Client: The target is a DUF5615 domain-containing protein from Cyanophyceae.

Target sequence: MIRLYLDEDSQDRSLLRALRARNIDAIAVQEPQTEGLIDVEQLRLATKQRRVLYSHNIGDFYQLHTEFIASGEKHSRIALLAQNYSVGEQVRAILEFISNKTAEEMESQLEFLSKYLRS

Starting minibinder: DEEDEKEIERLLRFLRVLIQQLRKLIEKIRERFREAMRGGEGKNEAAEAIEVITEDDVEELIILLIILYKMFKKFLKKIRQ

Consultant: All structures and binding effects here are computed predictions, not experimental findings.

Client: What does mutating the binder's phenylalanine 14 to tyrosine do?

Consultant: It is a predicted loss. In the first helix, Phe14 rests against the target's Gln63, Thr66 and Glu67. Tyrosine keeps the latter two, reaches Ala70 and hydrogen-bonds to the Gln63 backbone, but that bond apparently brings no net benefit.

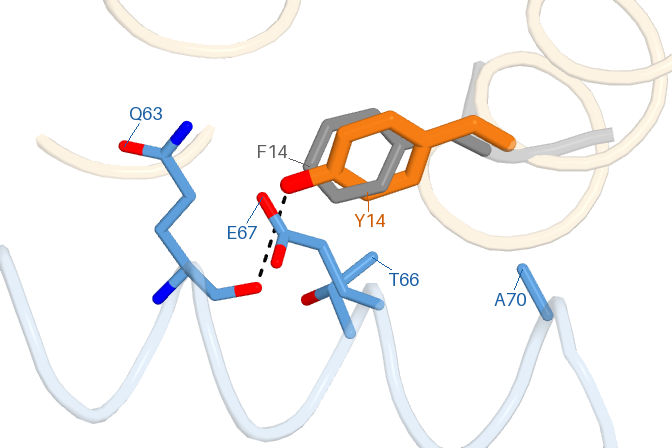
Phenylalanine 14 to tyrosine near the target's Gln63, Thr66, Glu67 and Ala70, with the old side chain gray, the new one orange and target residues blue. In every panel, a dashed line is a polar contact in that particular model; only those that persist from model to model count as bonds in the text.

Client: And glutamate 48 to alanine?

Consultant: That is predicted to be neutral. Neither side chain holds a lasting contact from the second helix, although the binder's Thr54 now meets the target's Arg118. The parent sequence stays.

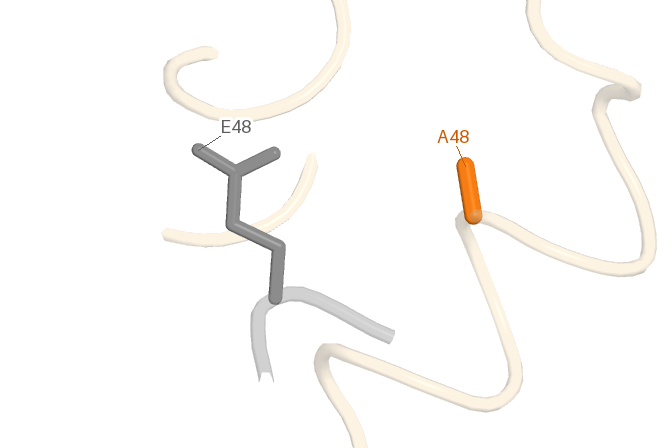
Glutamate 48 to alanine, with the old binder overlaid on the new pose and no target residue close enough to draw.

Client: What about glutamate 60 to aspartate with isoleucine 63 to valine?

Consultant: The pair ranks far worse, and no reliable binding arrangement emerges. In the third helix, Glu60 hydrogen-bonds to the target's Tyr62 and lies against it and Phe112, while Ile63 touches the target's Ile58 and Tyr62. Both replacements are shorter and may fall out of reach, but this round cannot separate them.

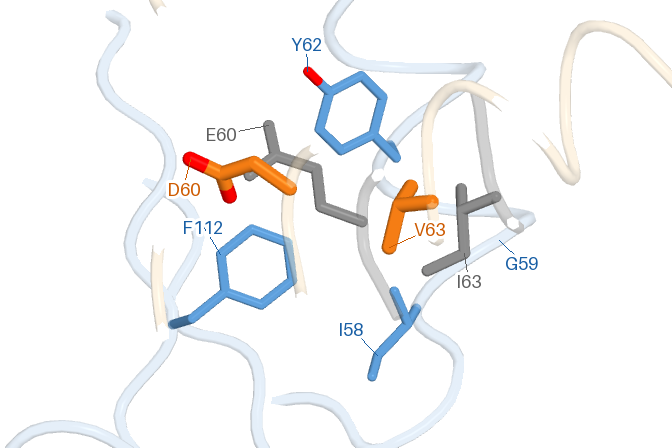
Glutamate 60 to aspartate and isoleucine 63 to valine, with the target's Ile58, Gly59, Tyr62 and Phe112.

Client: How does isoleucine 53 to valine fare?

Consultant: It is predicted to be tolerated, without any gain. This loop position makes no persistent target contact with either residue, so one methyl group probably matters little.

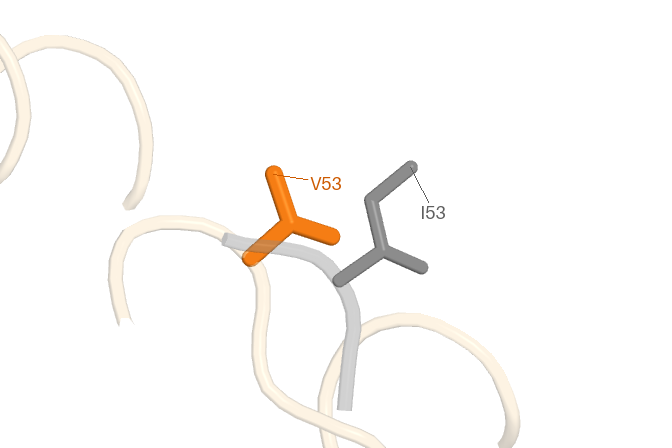
Isoleucine 53 to valine, with no target residue close enough to draw.

Client: Suppose we change glutamate 60 to tryptophan.

Consultant: Expect it to hurt badly: the complex can no longer be placed with confidence. A bulky indole cannot accept a hydrogen bond from the target's Tyr62 as a carboxylate can, and it may also crowd Phe112.

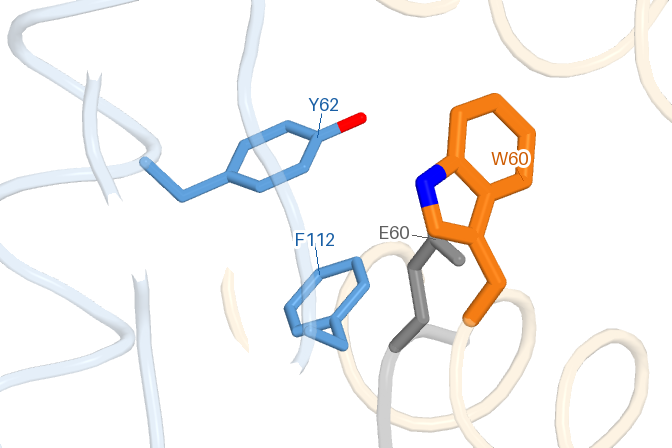
Glutamate 60 to tryptophan beside the target's Tyr62 and Phe112.

Client: Isoleucine 67 to leucine?

Consultant: A predicted gain, and it enters the parent sequence. In the third helix, Ile67 touches the target's Tyr62 and Gln63. Leucine keeps only Gln63, while the binder's Asp56 picks up the target's Phe112. Moving the branch away from the backbone may suit the helix and let it settle differently.

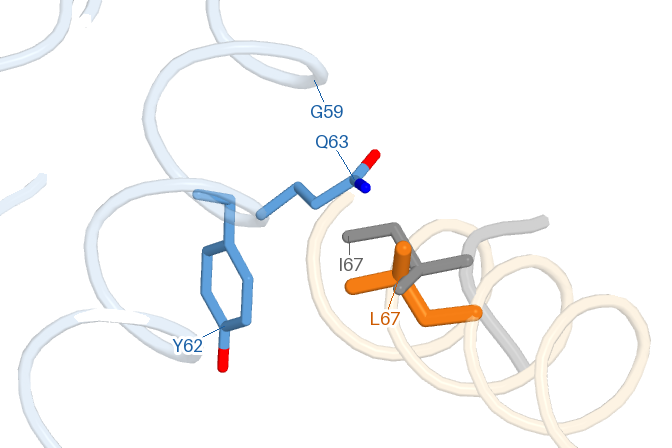
Isoleucine 67 to leucine near the target's Gly59, Tyr62 and Gln63.

Client: What happens with glutamate 59 to asparagine?

Consultant: It ranks about the same, so it is not kept. Glu59, in the third helix, leans on the target's Ile58. The shorter, uncharged asparagine gives that up, suggesting the contact contributes little.

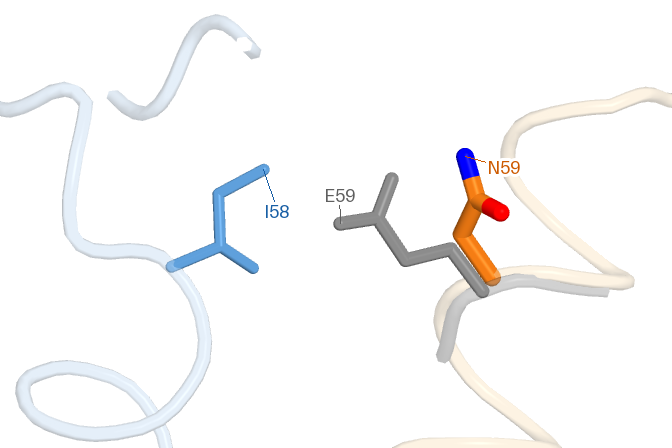
Glutamate 59 to asparagine beside the target's Ile58.

Client: And methionine 71 to phenylalanine?

Consultant: This is predicted to be beneficial and is carried forward. The contacts do not explain why: neither residue at this third-helix position steadily touches the target, and the binder's Asp56 loses the target's Phe112. Better packing within the binder is one possibility.

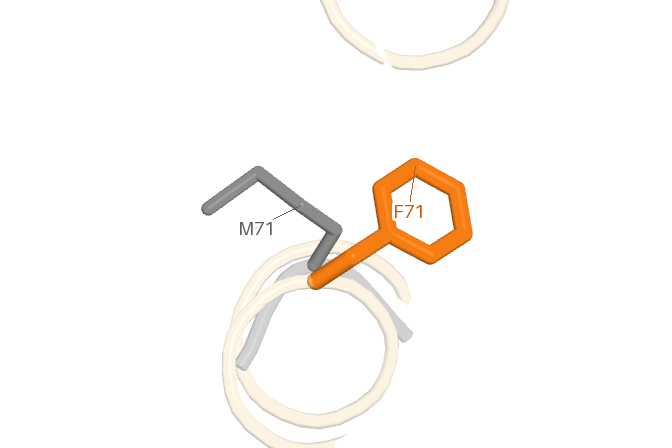
Methionine 71 to phenylalanine, with no target residue close enough to draw.

Client: How does phenylalanine 14 to tyrosine do in this parent sequence?

Consultant: Here the prediction is neutral, and Phe14 stays. Both rings cover the target's Thr66 and Glu67. Tyrosine adds Ala70, and the binder's Asp56 regains the target's Phe112. The mutation's earlier cost seems to depend on the surrounding sequence.

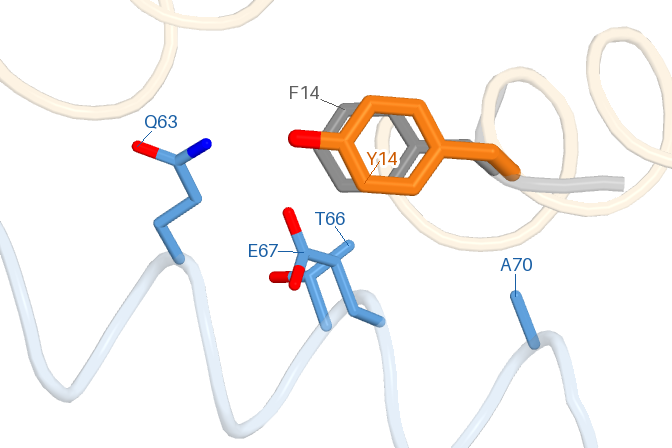
Phenylalanine 14 to tyrosine among the target's Gln63, Thr66, Glu67 and Ala70.

Client: What about arginine 13 to phenylalanine with phenylalanine 14 to aspartate?

Consultant: Together they give a large predicted loss, leaving the binder's placement uncertain. In the parent sequence, Arg13 hydrogen-bonds to the backbone of the target's Ala70, which a phenylalanine side chain cannot do. Asp14 replaces the ring on the target's Thr66 and Glu67 with a charge that Glu67 could repel. Either mutation might be responsible.

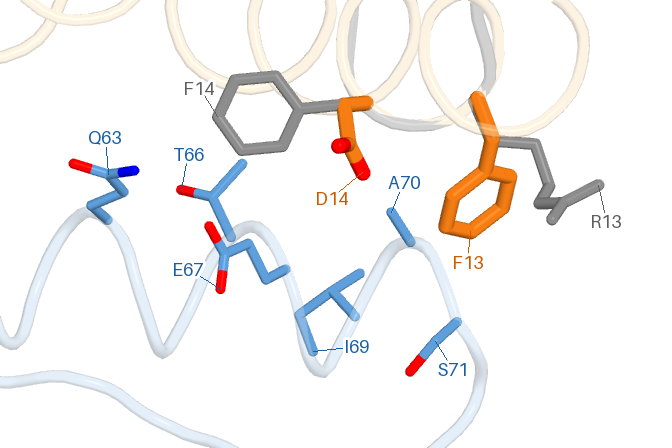
Arginine 13 to phenylalanine and phenylalanine 14 to aspartate, overlaid on the earlier pose, with the target's Gln63, Thr66, Glu67, Ile69, Ala70 and Ser71.

Client: Leucine 18 to tyrosine?

Consultant: That is predicted to be highly damaging. Leu18 sits against the target's Thr66 from the first helix, whereas tyrosine finds no stable contact. The longer, rigid side chain probably does not fit there.

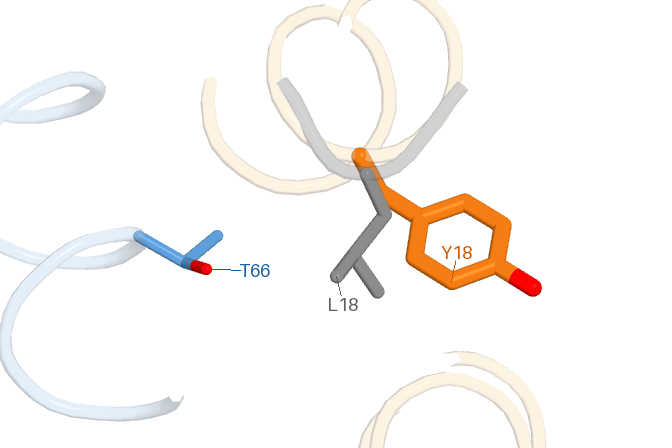
Leucine 18 to tyrosine beside the target's Thr66.

Client: Does isoleucine 53 to valine behave any differently now?

Consultant: No, it again ranks level with the parent sequence. Both loop residues still lack a steady partner on the target, and isoleucine remains.

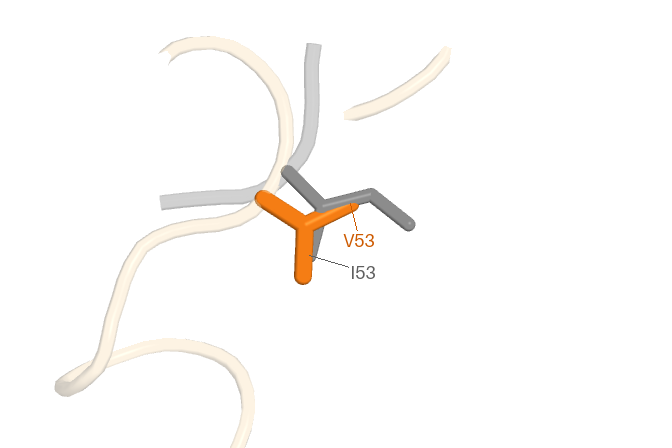
Isoleucine 53 to valine, with no target residue within drawing range.

Client: How about arginine 13 to leucine with glutamate 60 to aspartate?

Consultant: The combination is predicted to be strongly deleterious, with no dependable model of the complex. Leu13 cannot supply arginine's hydrogen bond to the target's Ala70 backbone, and Asp60 may be too short to reach the target's Tyr62. Aspartate 60 now appears in two heavy losses, but never alone.

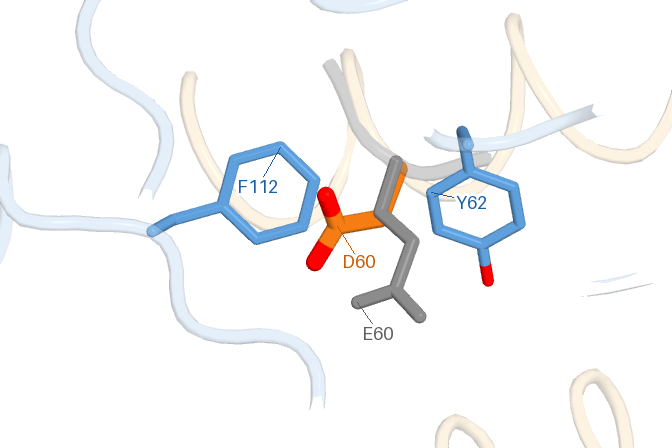
Glutamate 60 to aspartate, overlaid on the earlier pose, with the target's Tyr62 and Phe112.

Client: And valine 17 to glutamate?

Consultant: It ranks much worse. From the first helix, Val17 nestles against the target's Thr66, Ile69 and Ala70. Glutamate loses Ala70 and puts a charge on this largely nonpolar patch, where shedding water is likely costly.

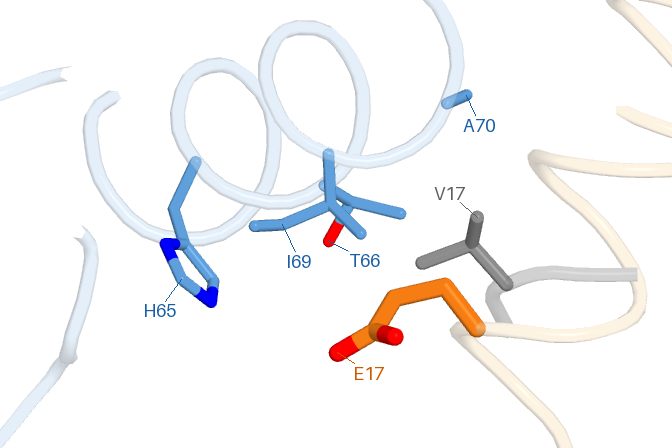
Valine 17 to glutamate near the target's His65, Thr66, Ile69 and Ala70.

Client: What does valine 17 to isoleucine do?

Consultant: It is expected to hurt, though less severely. Isoleucine touches the same three target residues, so the contacts alone give no reason. The space may simply be too snug for another methyl group.

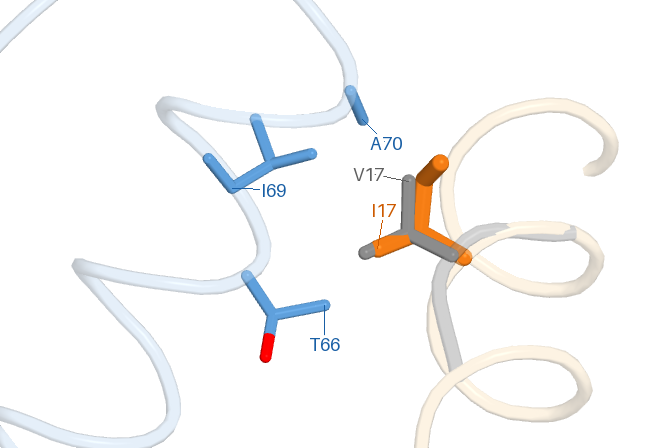
Valine 17 to isoleucine with the target's Thr66, Ile69 and Ala70.

Client: Phenylalanine 14 to glutamate?

Consultant: A large loss is predicted. The ring's contacts with the target's Thr66 and Glu67 disappear, and glutamate only grazes Ala70. Since tyrosine fares much better, the position seems to need a broad ring, and an acid near the target's Glu67 probably adds repulsion.

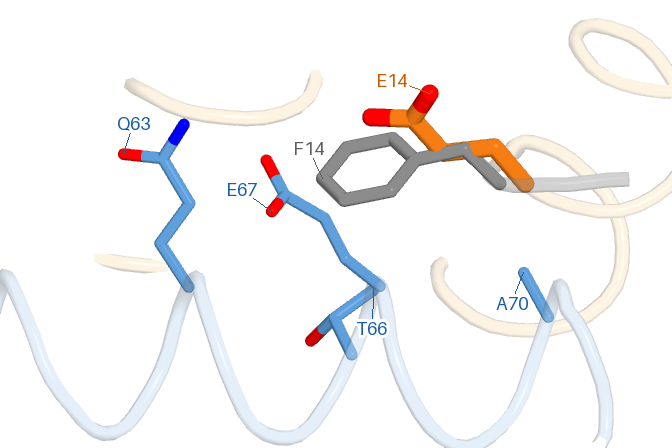
Phenylalanine 14 to glutamate near the target's Gln63, Thr66, Glu67 and Ala70.

Client: What about threonine 54 to glycine with isoleucine 63 to valine?

Consultant: The pair is predicted to be advantageous, and both join the parent sequence. Thr54 has no steady contact from its loop, while Gly54 just brushes the target's Arg118. Val63 keeps isoleucine's contacts with the target's Ile58 and Tyr62. The binder's Phe14 gains the target's Gln63, its Glu55 meets the target's Ser114, and its Asp56 now hydrogen-bonds to Ser114 through backbone instead.

A more flexible loop might allow this adjustment, but neither mutation can be credited alone. Valine's acceptability here does cast more suspicion on aspartate 60 in their earlier pairing.

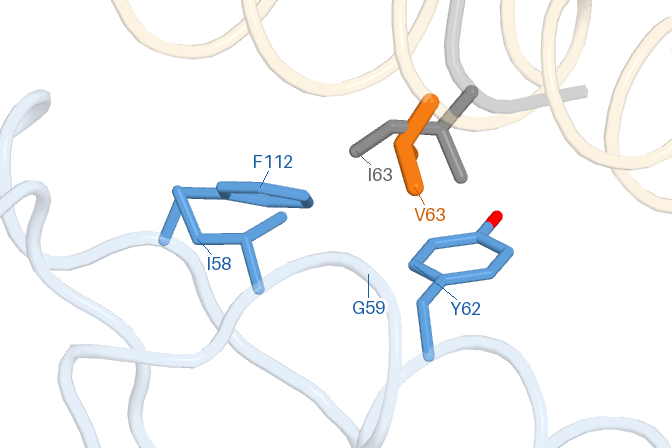
Isoleucine 63 to valine with the target's Ile58, Gly59, Tyr62 and Phe112.

Client: And arginine 32 to leucine?

Consultant: No real change is predicted, so arginine stays. Arg32, in the first helix, lies near the target's Arg118. Leucine removes that pairing of like charges and forms no lasting contact, so any repulsion is probably weak.

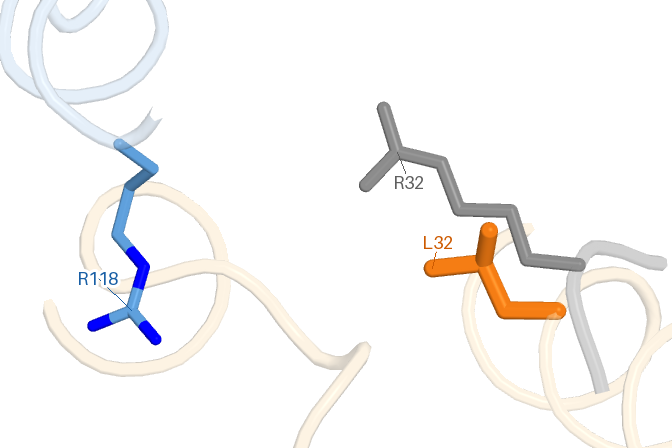
Arginine 32 to leucine with the target's Arg118.

Client: Which design comes out best overall?

Consultant: The one combining threonine 54 to glycine, isoleucine 63 to valine, isoleucine 67 to leucine and methionine 71 to phenylalanine. It ranks far better than the start, and its interface is predicted with confidence.

Final sequence: DEEDEKEIERLLRFLRVLIQQLRKLIEKIRERFREAMRGGEGKNEAAEAIEVIGEDDVEELIVLLILLYKFFKKFLKKIRQ

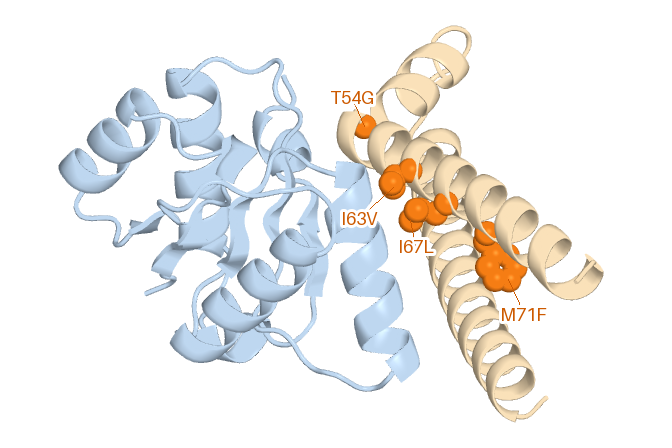
The whole final complex, with the target pale blue, the binder pale orange and side chains that differ from the start as orange spheres.

Client: So what does this target want from a binder?

Consultant: The predictions favor two helices laid against the target helix running from Ile58 to Ala70. On the binder's first helix, they favor phenylalanine at 14, a small valine at 17 and leucine at 18, all gathered around the target's Thr66. The binder's Gln21 hydrogen-bonds to that threonine, though its importance is untested.

On the third helix, they favor glutamate at 60 to hydrogen-bond with the target's Tyr62, and aliphatic Val63, Leu64 and Leu67 around that ring. The binder's Asp56 forms a modelled salt bridge with the target's Arg118, and its Glu59 hydrogen-bonds to the target's Ser114. Away from direct contact, phenylalanine is favored at binder position 71, while the mutations tried at 32, 48 and 53 make little difference.

The predictions argue against acids at binder positions 14 and 17, extra bulk at 17 and 18, and tryptophan at 60. Shortening Glu60 or replacing Arg13 also looks risky, although that evidence comes only from paired mutations.